# Side-chain swaps in a minibinder for a glutathione S-transferase

The target is a glutathione S-transferase family protein from Pseudomonadota, possibly just one domain of it. The site is a helical surface and its neighbouring loops.

Target sequence: MFVVYGKPTSINVRKVLWLCTELDLPLKHEPAPLPDLLATLNPNRQVPVLRDGDFVLWESNSICRYLATRQGRVDLLPTTAKDRAKVEQWMDWQASDLNSAWRQVFMARVRHHPDFADDARAEASLAHWNSLMRVLDTQLAASNAYVTGTAFSLADIVLGLSTQRWRSTPGNKPTLTHVDAWFERLRPRPGFAEHVDNGVA

Starting binder: RKYTPEQRRRGFEAYRRFFEENPEKELAFFRKFYERLDASGSDGSSDDEFVRIFFEVFAEFDKGFDVADFRPR

In silico complex, binder last:
């Protein structure tokens, strides 16, 4: 039995929840793990954490790779070096460059955190985030379906969550027609309405 | 000395207009901005220093942008 720990408002937890729906995996979702329990499961004290019996794993993108591999879903995470590398390239970019860009403006305008209240930093953060979303738009123009090509993969899951957060964060955003078309392409997938486009930023 | 709210507003409006017309250049701007911010040794912890570096780097992209109008006093 799979257990997923973490609040449902975390985009990183929502990646794992959406993937479990895509995989038709029954799971127990524990939204509010006690801090002492979380500390025993993850040395960084962060969510999501996956439990698969005695096996414990943290890092949302690693959890996604583990689940796709365990379920034999080579369509979501290919086994050949080149195809796998292309999926992982976008997953790593999401977790590094893209996550770094949005933190300031998201904390300011969605979480209303007083340490992030500076308007100039929020504007710079949003502008940087927009520039990275244009990189994704260019890729989607070339692929004309999903992030890495004609097939839905883990890259679409992690970037779909990031794109939902981008769309939901207040501010002046460019129109990105290929991102918009792709986001609508994701909409009918199982779990998308529940875990991705659910009104939570 | 601090930037006035009007100076910040005008500077970011100029920034936004330039990169709306030149979107392909904006990623290069952010690479240069963060390199400059890191090299400053302050990591931009002061709001005025963050904004000063932002506008100084922007002036290297838009030659019509006059840094002197946006320098803190």
């Amino acid at each position: 039995m799979f257990v997923v720990y973490g609040k449902p408002t975390s985009i990183n937890v929502r990646k794992v929840l959406w993937l479990c729906t895509e995989l038709d995996l029954p799971l127990k979702h524990e939204p509010a793990p006690l801090p002492d329990l979380l500390a025993t499961l993850n040395p960084n004290r962060q969510v999501p954490v996956l439990r698969d019996g005695d096996f414990v794993l943290w890092e949302s993108n690693s959890i996604c790779r583990y689940l796709a591999t365990r379920q034999g879903r080579v369509d979501l995470l290919p086994t050949t070096a080149k195809d796998r590398a292309k999926v992982e390239q976008w997953m790593d970019w999401q977790a590094s460059d893209l996550n770094s860009a949005w933190r300031q403006v998201f904390m300011a305008r969605v979480r209303h955190h007083p340490d992030f209240a500076d308007d100039a930093r929020a504007e710079a953060s949003l502008a940087h985030w927009n520039s990275l979303m244009r990189v994704l738009d260019t890729q989607l123009a070339a692929s004309n379906a999903y992030v890495t090509g004609t097939a839905f993969s883990l890259a679409d899951i992690v970037l779909g969550l990031s794109t939902q957060r981008w769309r939901s964060t207040p501010g002046n955003k460019p129109t990105l027609t290929h991102v918009d078309a792709w986001f609508e392409r994701l909409r009918p997938r199982p779990g998308f309405a529940e875990h991705v486009d659910n009104g939570v930023a | 000395r601090k930037y006035t709210p009007e100076q910040r507003r005008r500077g970011f409006e100029a920034y936004r207009r330039f990169f709306e017309e030149n979107p392909e250049k904006e990623l290069a701007f952010f690479r240069k901005f963060y390199e400059r911010l890191d090299a400053s040794g302050s990591d931009g912890s002061s709001d005025d220093e963050f904004v000063r570096i932002f506008f100084e780097v922007f002036a290297e992209f838009d030659k019509g942008f006059d840094v002197a109008d946006f320098r803190p006093r």

All structures and outcomes here come from computation, and none has been measured. The 73-residue binder begins without a reliable docked position. Swaps always change the binder, and residues numbered above 100 always belong to the target. Each variant is built on and compared with the best design so far, the incumbent.

## Variant 1

Is predicted binding diminished in the S45→A/D47→S variant? No, it is greatly enhanced, and this becomes the incumbent.

The binder now settles into place. A45, in a loop, hydrogen-bonds through backbone to target R121, while S47, on helix 3, hydrogen-bonds to target D118. Serine plausibly suits a spot where aspartate would face another negative charge, though either swap could be responsible.

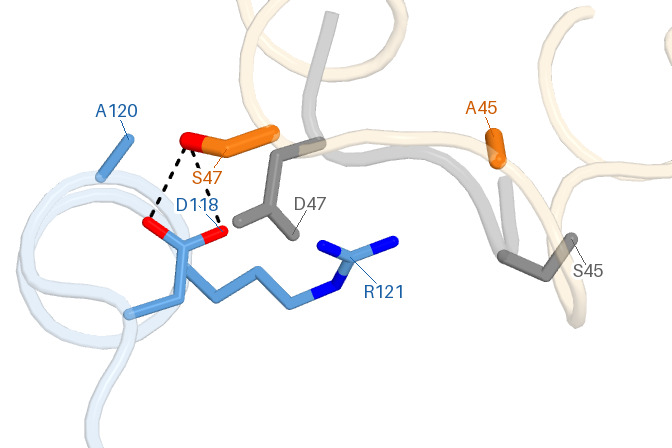
S45→A/D47→S near target D118, A120 and R121, with old side chains gray, new ones orange and target residues blue. In every panel, a dashed line is a polar contact in that particular model; some don't hold up in repeat predictions, and the text doesn't count them.

## Variant 2

Would you expect A14→E/R16→H to loosen the binder's hold? Yes, the modelled hold loosens.

Both positions lie on helix 1. Position 14 has no lasting target contact as either residue. R16 rests against target N172, whereas H16 only grazes E123 and A127. The shorter histidine may fail to fill the space beside that loop.

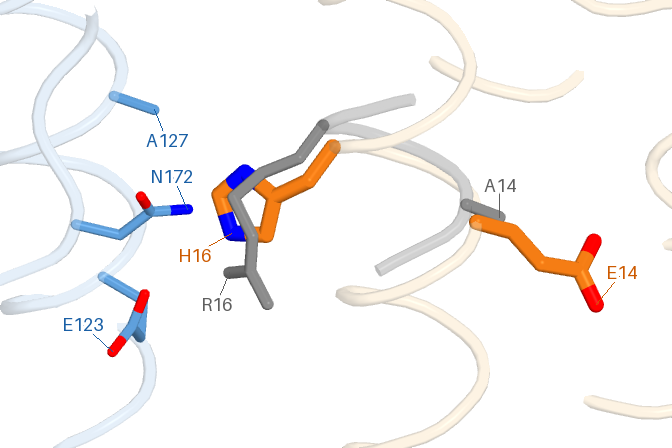
A14→E/R16→H with target E123, A127 and N172.

## Variant 3

Is R16→H/F58→L something I'd regret ordering? Probably, as predicted binding gets worse.

H16 keeps only a faint touch on target N172, and position 58, on helix 3, stays off the target. A new contact between binder L27 and target V135 does not compensate. Histidine is common to this setback and the previous one, making it the likelier cause.

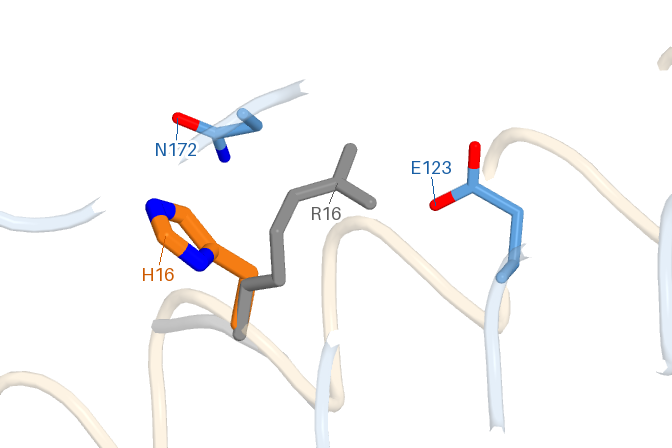
R16→H with target E123 and N172.

## Variant 4

True or false: E26→I/S42→I binds less tightly than the incumbent. True, and by a wide predicted margin.

E26, on helix 2, lies against target S131 and forms a salt bridge with R134. Isoleucine keeps neither contact, and the binder docks differently. Loop position 42 has no steady contact before or after, so the missing charge is the natural suspect.

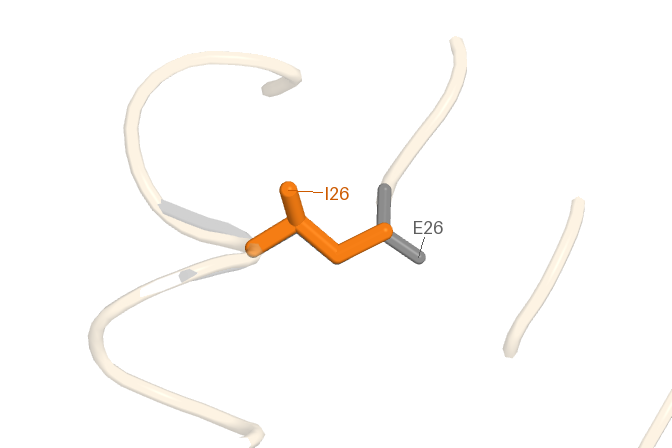
E26→I with the old binder laid onto the new pose, where no target residue is near enough to draw.

## Variant 5

Is predicted binding diminished in the P23→D/S46→W variant? Yes, severely.

P23, on helix 2, leans on target R134, and loop residue S46 brushes R121. After the swaps, no dependable docking remains. Tryptophan may crowd the loop between the hydrogen-bonding residues A45 and S47, or losing proline may disturb helix 2.

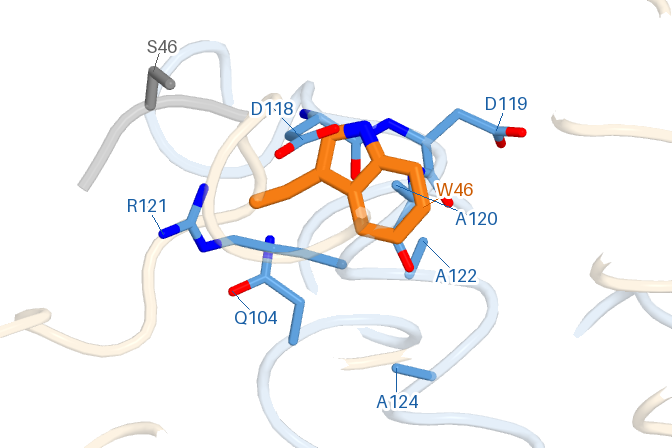
S46→W with the variant laid onto the earlier design's pose, near target residues including D118, A120 and R121.

## Variant 6

Would you expect R16→F/D43→S to loosen the hold? No, the modelled hold tightens, giving a new incumbent.

Where arginine meets target N172, F16 spreads across N172, K173 and P174. A flat ring suits proline and the hydrocarbon stem of lysine. Loop residue 43, previously out of contact, now skims R121 as serine. Either swap may contribute, and the gain comes despite binder L27 leaving target L132 and binder F30 leaving A124.

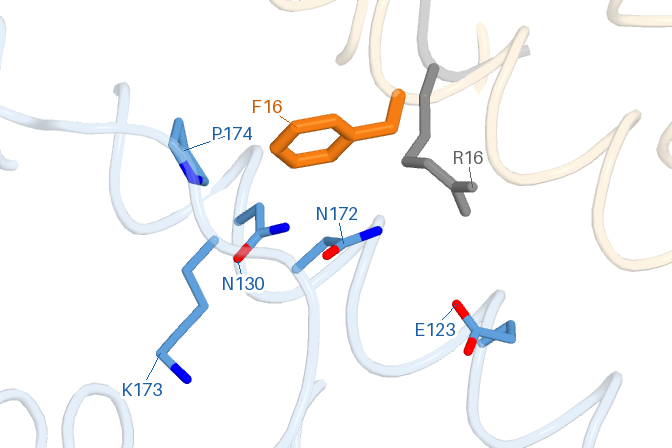
R16→F beside target N172, K173 and P174.

## Variant 7

Would I regret ordering F16→W/E26→W? Very likely, since predicted binding falls sharply.

The variant has no credible docked position, forfeiting F16's contact with the target's N172–P174 loop and E26's contacts with S131 and R134. Removing the acid echoes variant 4, so this does not show whether tryptophan alone would fit at position 16.

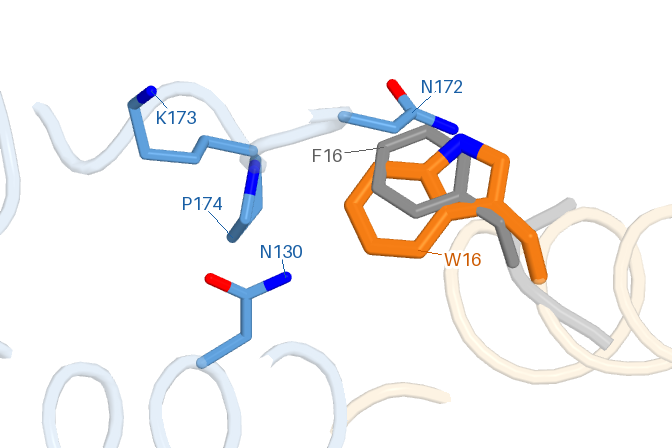
F16→W with target N130, N172, K173 and P174.

## Variant 8

True or false: Y15→Q/E26→D binds less tightly than the incumbent. False; it is predicted to bind more tightly and takes over as incumbent.

D26 preserves the S131 contact and the R134 salt bridge. On helix 1, Y15 sits against target A127, which Q15 scarcely reaches. Binder F30 gains target S131, while binder P23 loses R134. These contacts do not clearly explain the improvement.

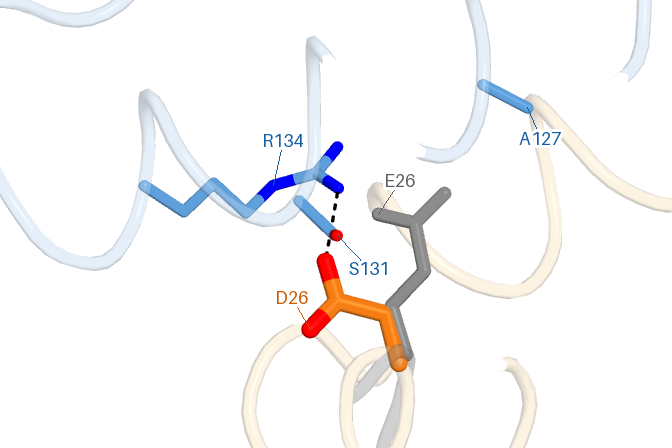
E26→D with target A127, S131 and R134.

## Variant 9

Is predicted binding diminished in the Y34→D/D69→K variant? Yes, it is.

Y34, on helix 2, lies against target H128, but the short, charged aspartate makes no steady contact. Binder F50 also slips off target A120. Loop position 69 stays clear of the target either way, which points toward the lost aromatic ring.

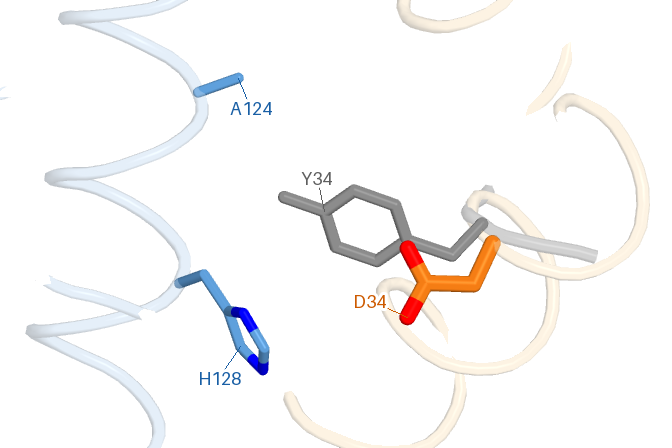
Y34→D with target A124 and H128.

## Variant 10

Would you expect D26→E/F58→L to loosen the hold? No, the modelled hold is about the same, and the incumbent stays.

Glutamate makes the same S131 contact and R134 salt bridge as aspartate. Position 58 remains off the target, and binder L27 loses S131. Either acid apparently serves, which hints that Q15 contributed in variant 8, although no variant isolates it.

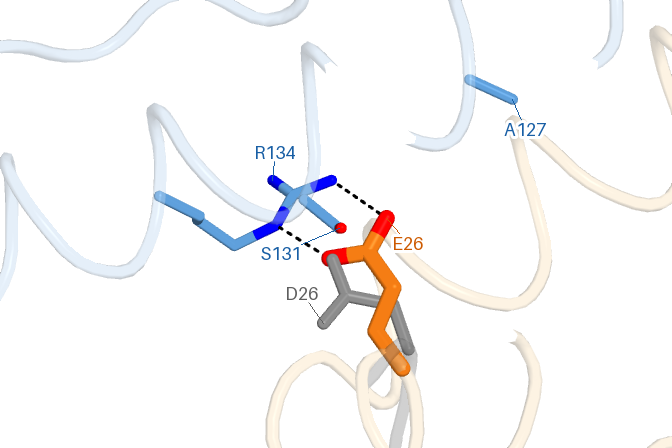
D26→E with target A127, S131 and R134.

## Variant 11

Is F12→M/F30→Q an order I'd regret? Probably, because predicted binding gets much worse.

F12, on helix 1, covers target A120 and E123, while methionine keeps only E123. F30, on helix 2, spans A127, H128 and S131. Glutamine retains H128 and S131 and hydrogen-bonds to A127's backbone. Target R134 also gains a backbone hydrogen bond with binder F19 and contact with P23. The added bonds seem a poor trade for the rings' broad nonpolar surfaces.

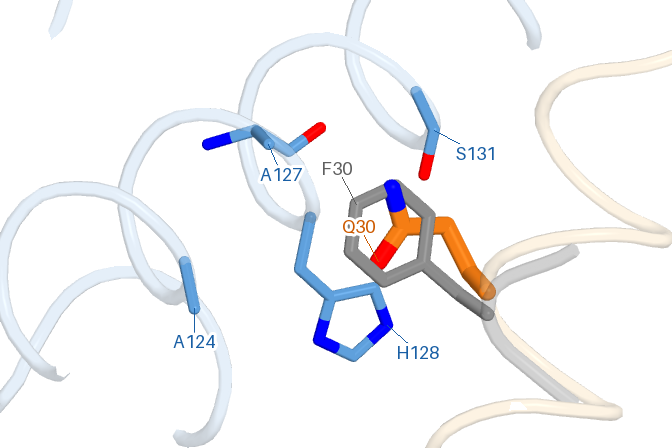
F30→Q with target A124, A127, H128 and S131.

## Variant 12

True or false: E20→K/L27→H binds less tightly than the incumbent. True; predicted binding is far weaker.

L27, on helix 2, nestles against target S131 and V135, and the more polar histidine loses both. On helix 1, E20 lightly touches R134 and P174, whereas K20 grazes only R134. Lost hydrophobic contact and a positive charge near arginine could both hurt.

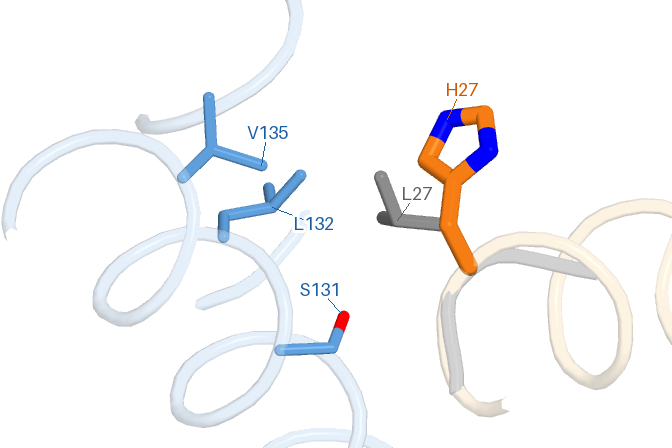
L27→H with target S131, L132 and V135.

## Variant 13

Is predicted binding diminished in the F19→Y/F30→E variant? Yes, it weakens.

On helix 1, F19's light touch on target R134 becomes a backbone hydrogen bond with Y19. E30 contacts H128 and hydrogen-bonds to its backbone, but gives up the ring's contacts with A127 and S131. As in variant 11, polar bonds appear unable to replace phenylalanine's coverage.

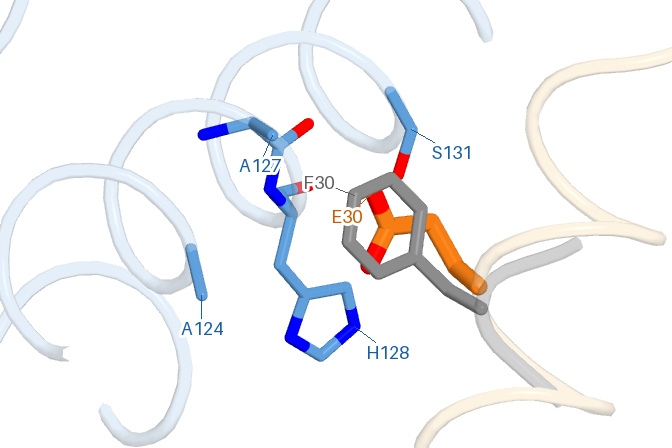
F30→E with target A124, A127, H128 and S131.

## Variant 14

Would you expect F50→L/F54→M to loosen the hold? Yes, it loosens in the prediction.

Both residues sit on helix 3. F50 stretches over target A120, R121 and A124, while leucine reaches only R121. M54 keeps F54's contact with A124, and binder Y34 gains a hydrogen bond to H128. Alanines leave room for a large partner, so the smaller residue at 50 is the likelier cost.

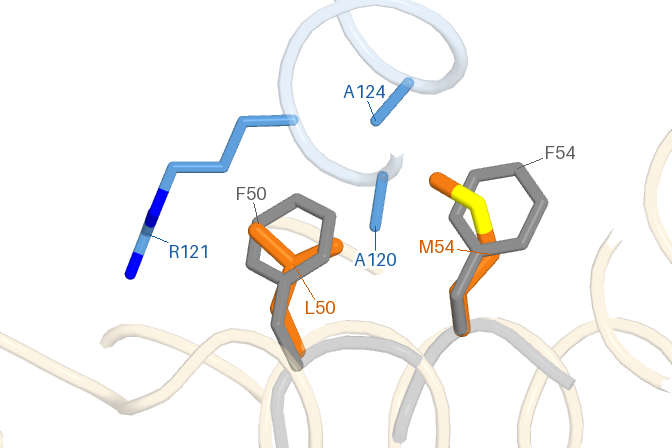
F50→L/F54→M with target A120, R121 and A124.

## Variant 15

Would I regret ordering F12→K/Y34→F? Probably; predicted binding declines.

K12 touches target E123 without forming a salt bridge and, like methionine earlier, loses A120. F34 still lies against H128. The uncovered alanine is the more visible change, though a role for tyrosine's hydroxyl cannot be excluded.

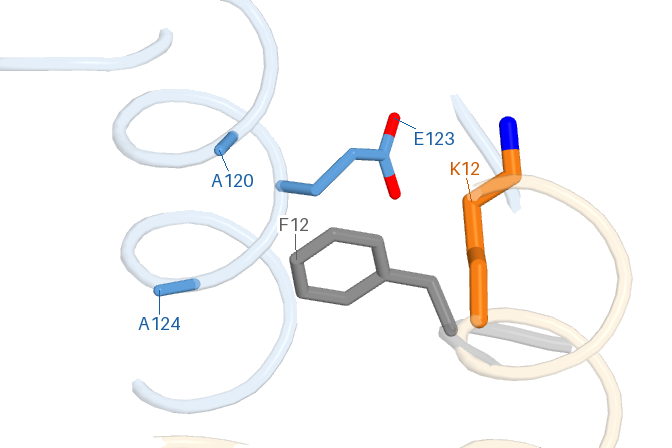
F12→K with target A120, E123 and A124.

## What this target wants

The best design is variant 8, which carries Y15→Q, R16→F, E26→D, D43→S, S45→A and D47→S. It is predicted to bind far better than the start, with a confidently modelled interface.

Final binder: RKYTPEQRRRGFEAQFRFFEENPEKDLAFFRKFYERLDASGSSGASSDEFVRIFFEVFAEFDKGFDVADFRPR

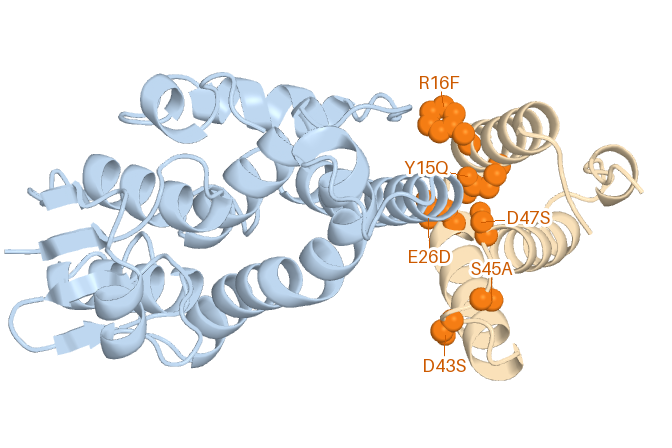
The final complex, with the target pale blue, the binder pale orange and side chains that differ from the start as orange spheres.

The predictions favor aromatic rings along the target's alanine-rich helix: F12 against A120 and E123, F30 across A127, H128 and S131, Y34 on H128, F50 over A120, R121 and A124, and F54 at A124. They also favor F16 against the N172–P174 loop and a hydrophobic L27 beside S131 and V135.

Polar contacts flank this surface. Position 26 appears to need an acid, either aspartate or glutamate, for target R134. At the other end, small residues fit the models, with S43 and A45 making backbone hydrogen bonds to R121 and S47 bonding to D118.

Because the swaps come in pairs, individual preferences remain inferences. The predictions argue against removing the acid at 26, placing one at 47 near D118, adding bulk at 46, using histidine at 16 or 27, and trading interface rings for smaller or polar side chains, even when a hydrogen bond is gained.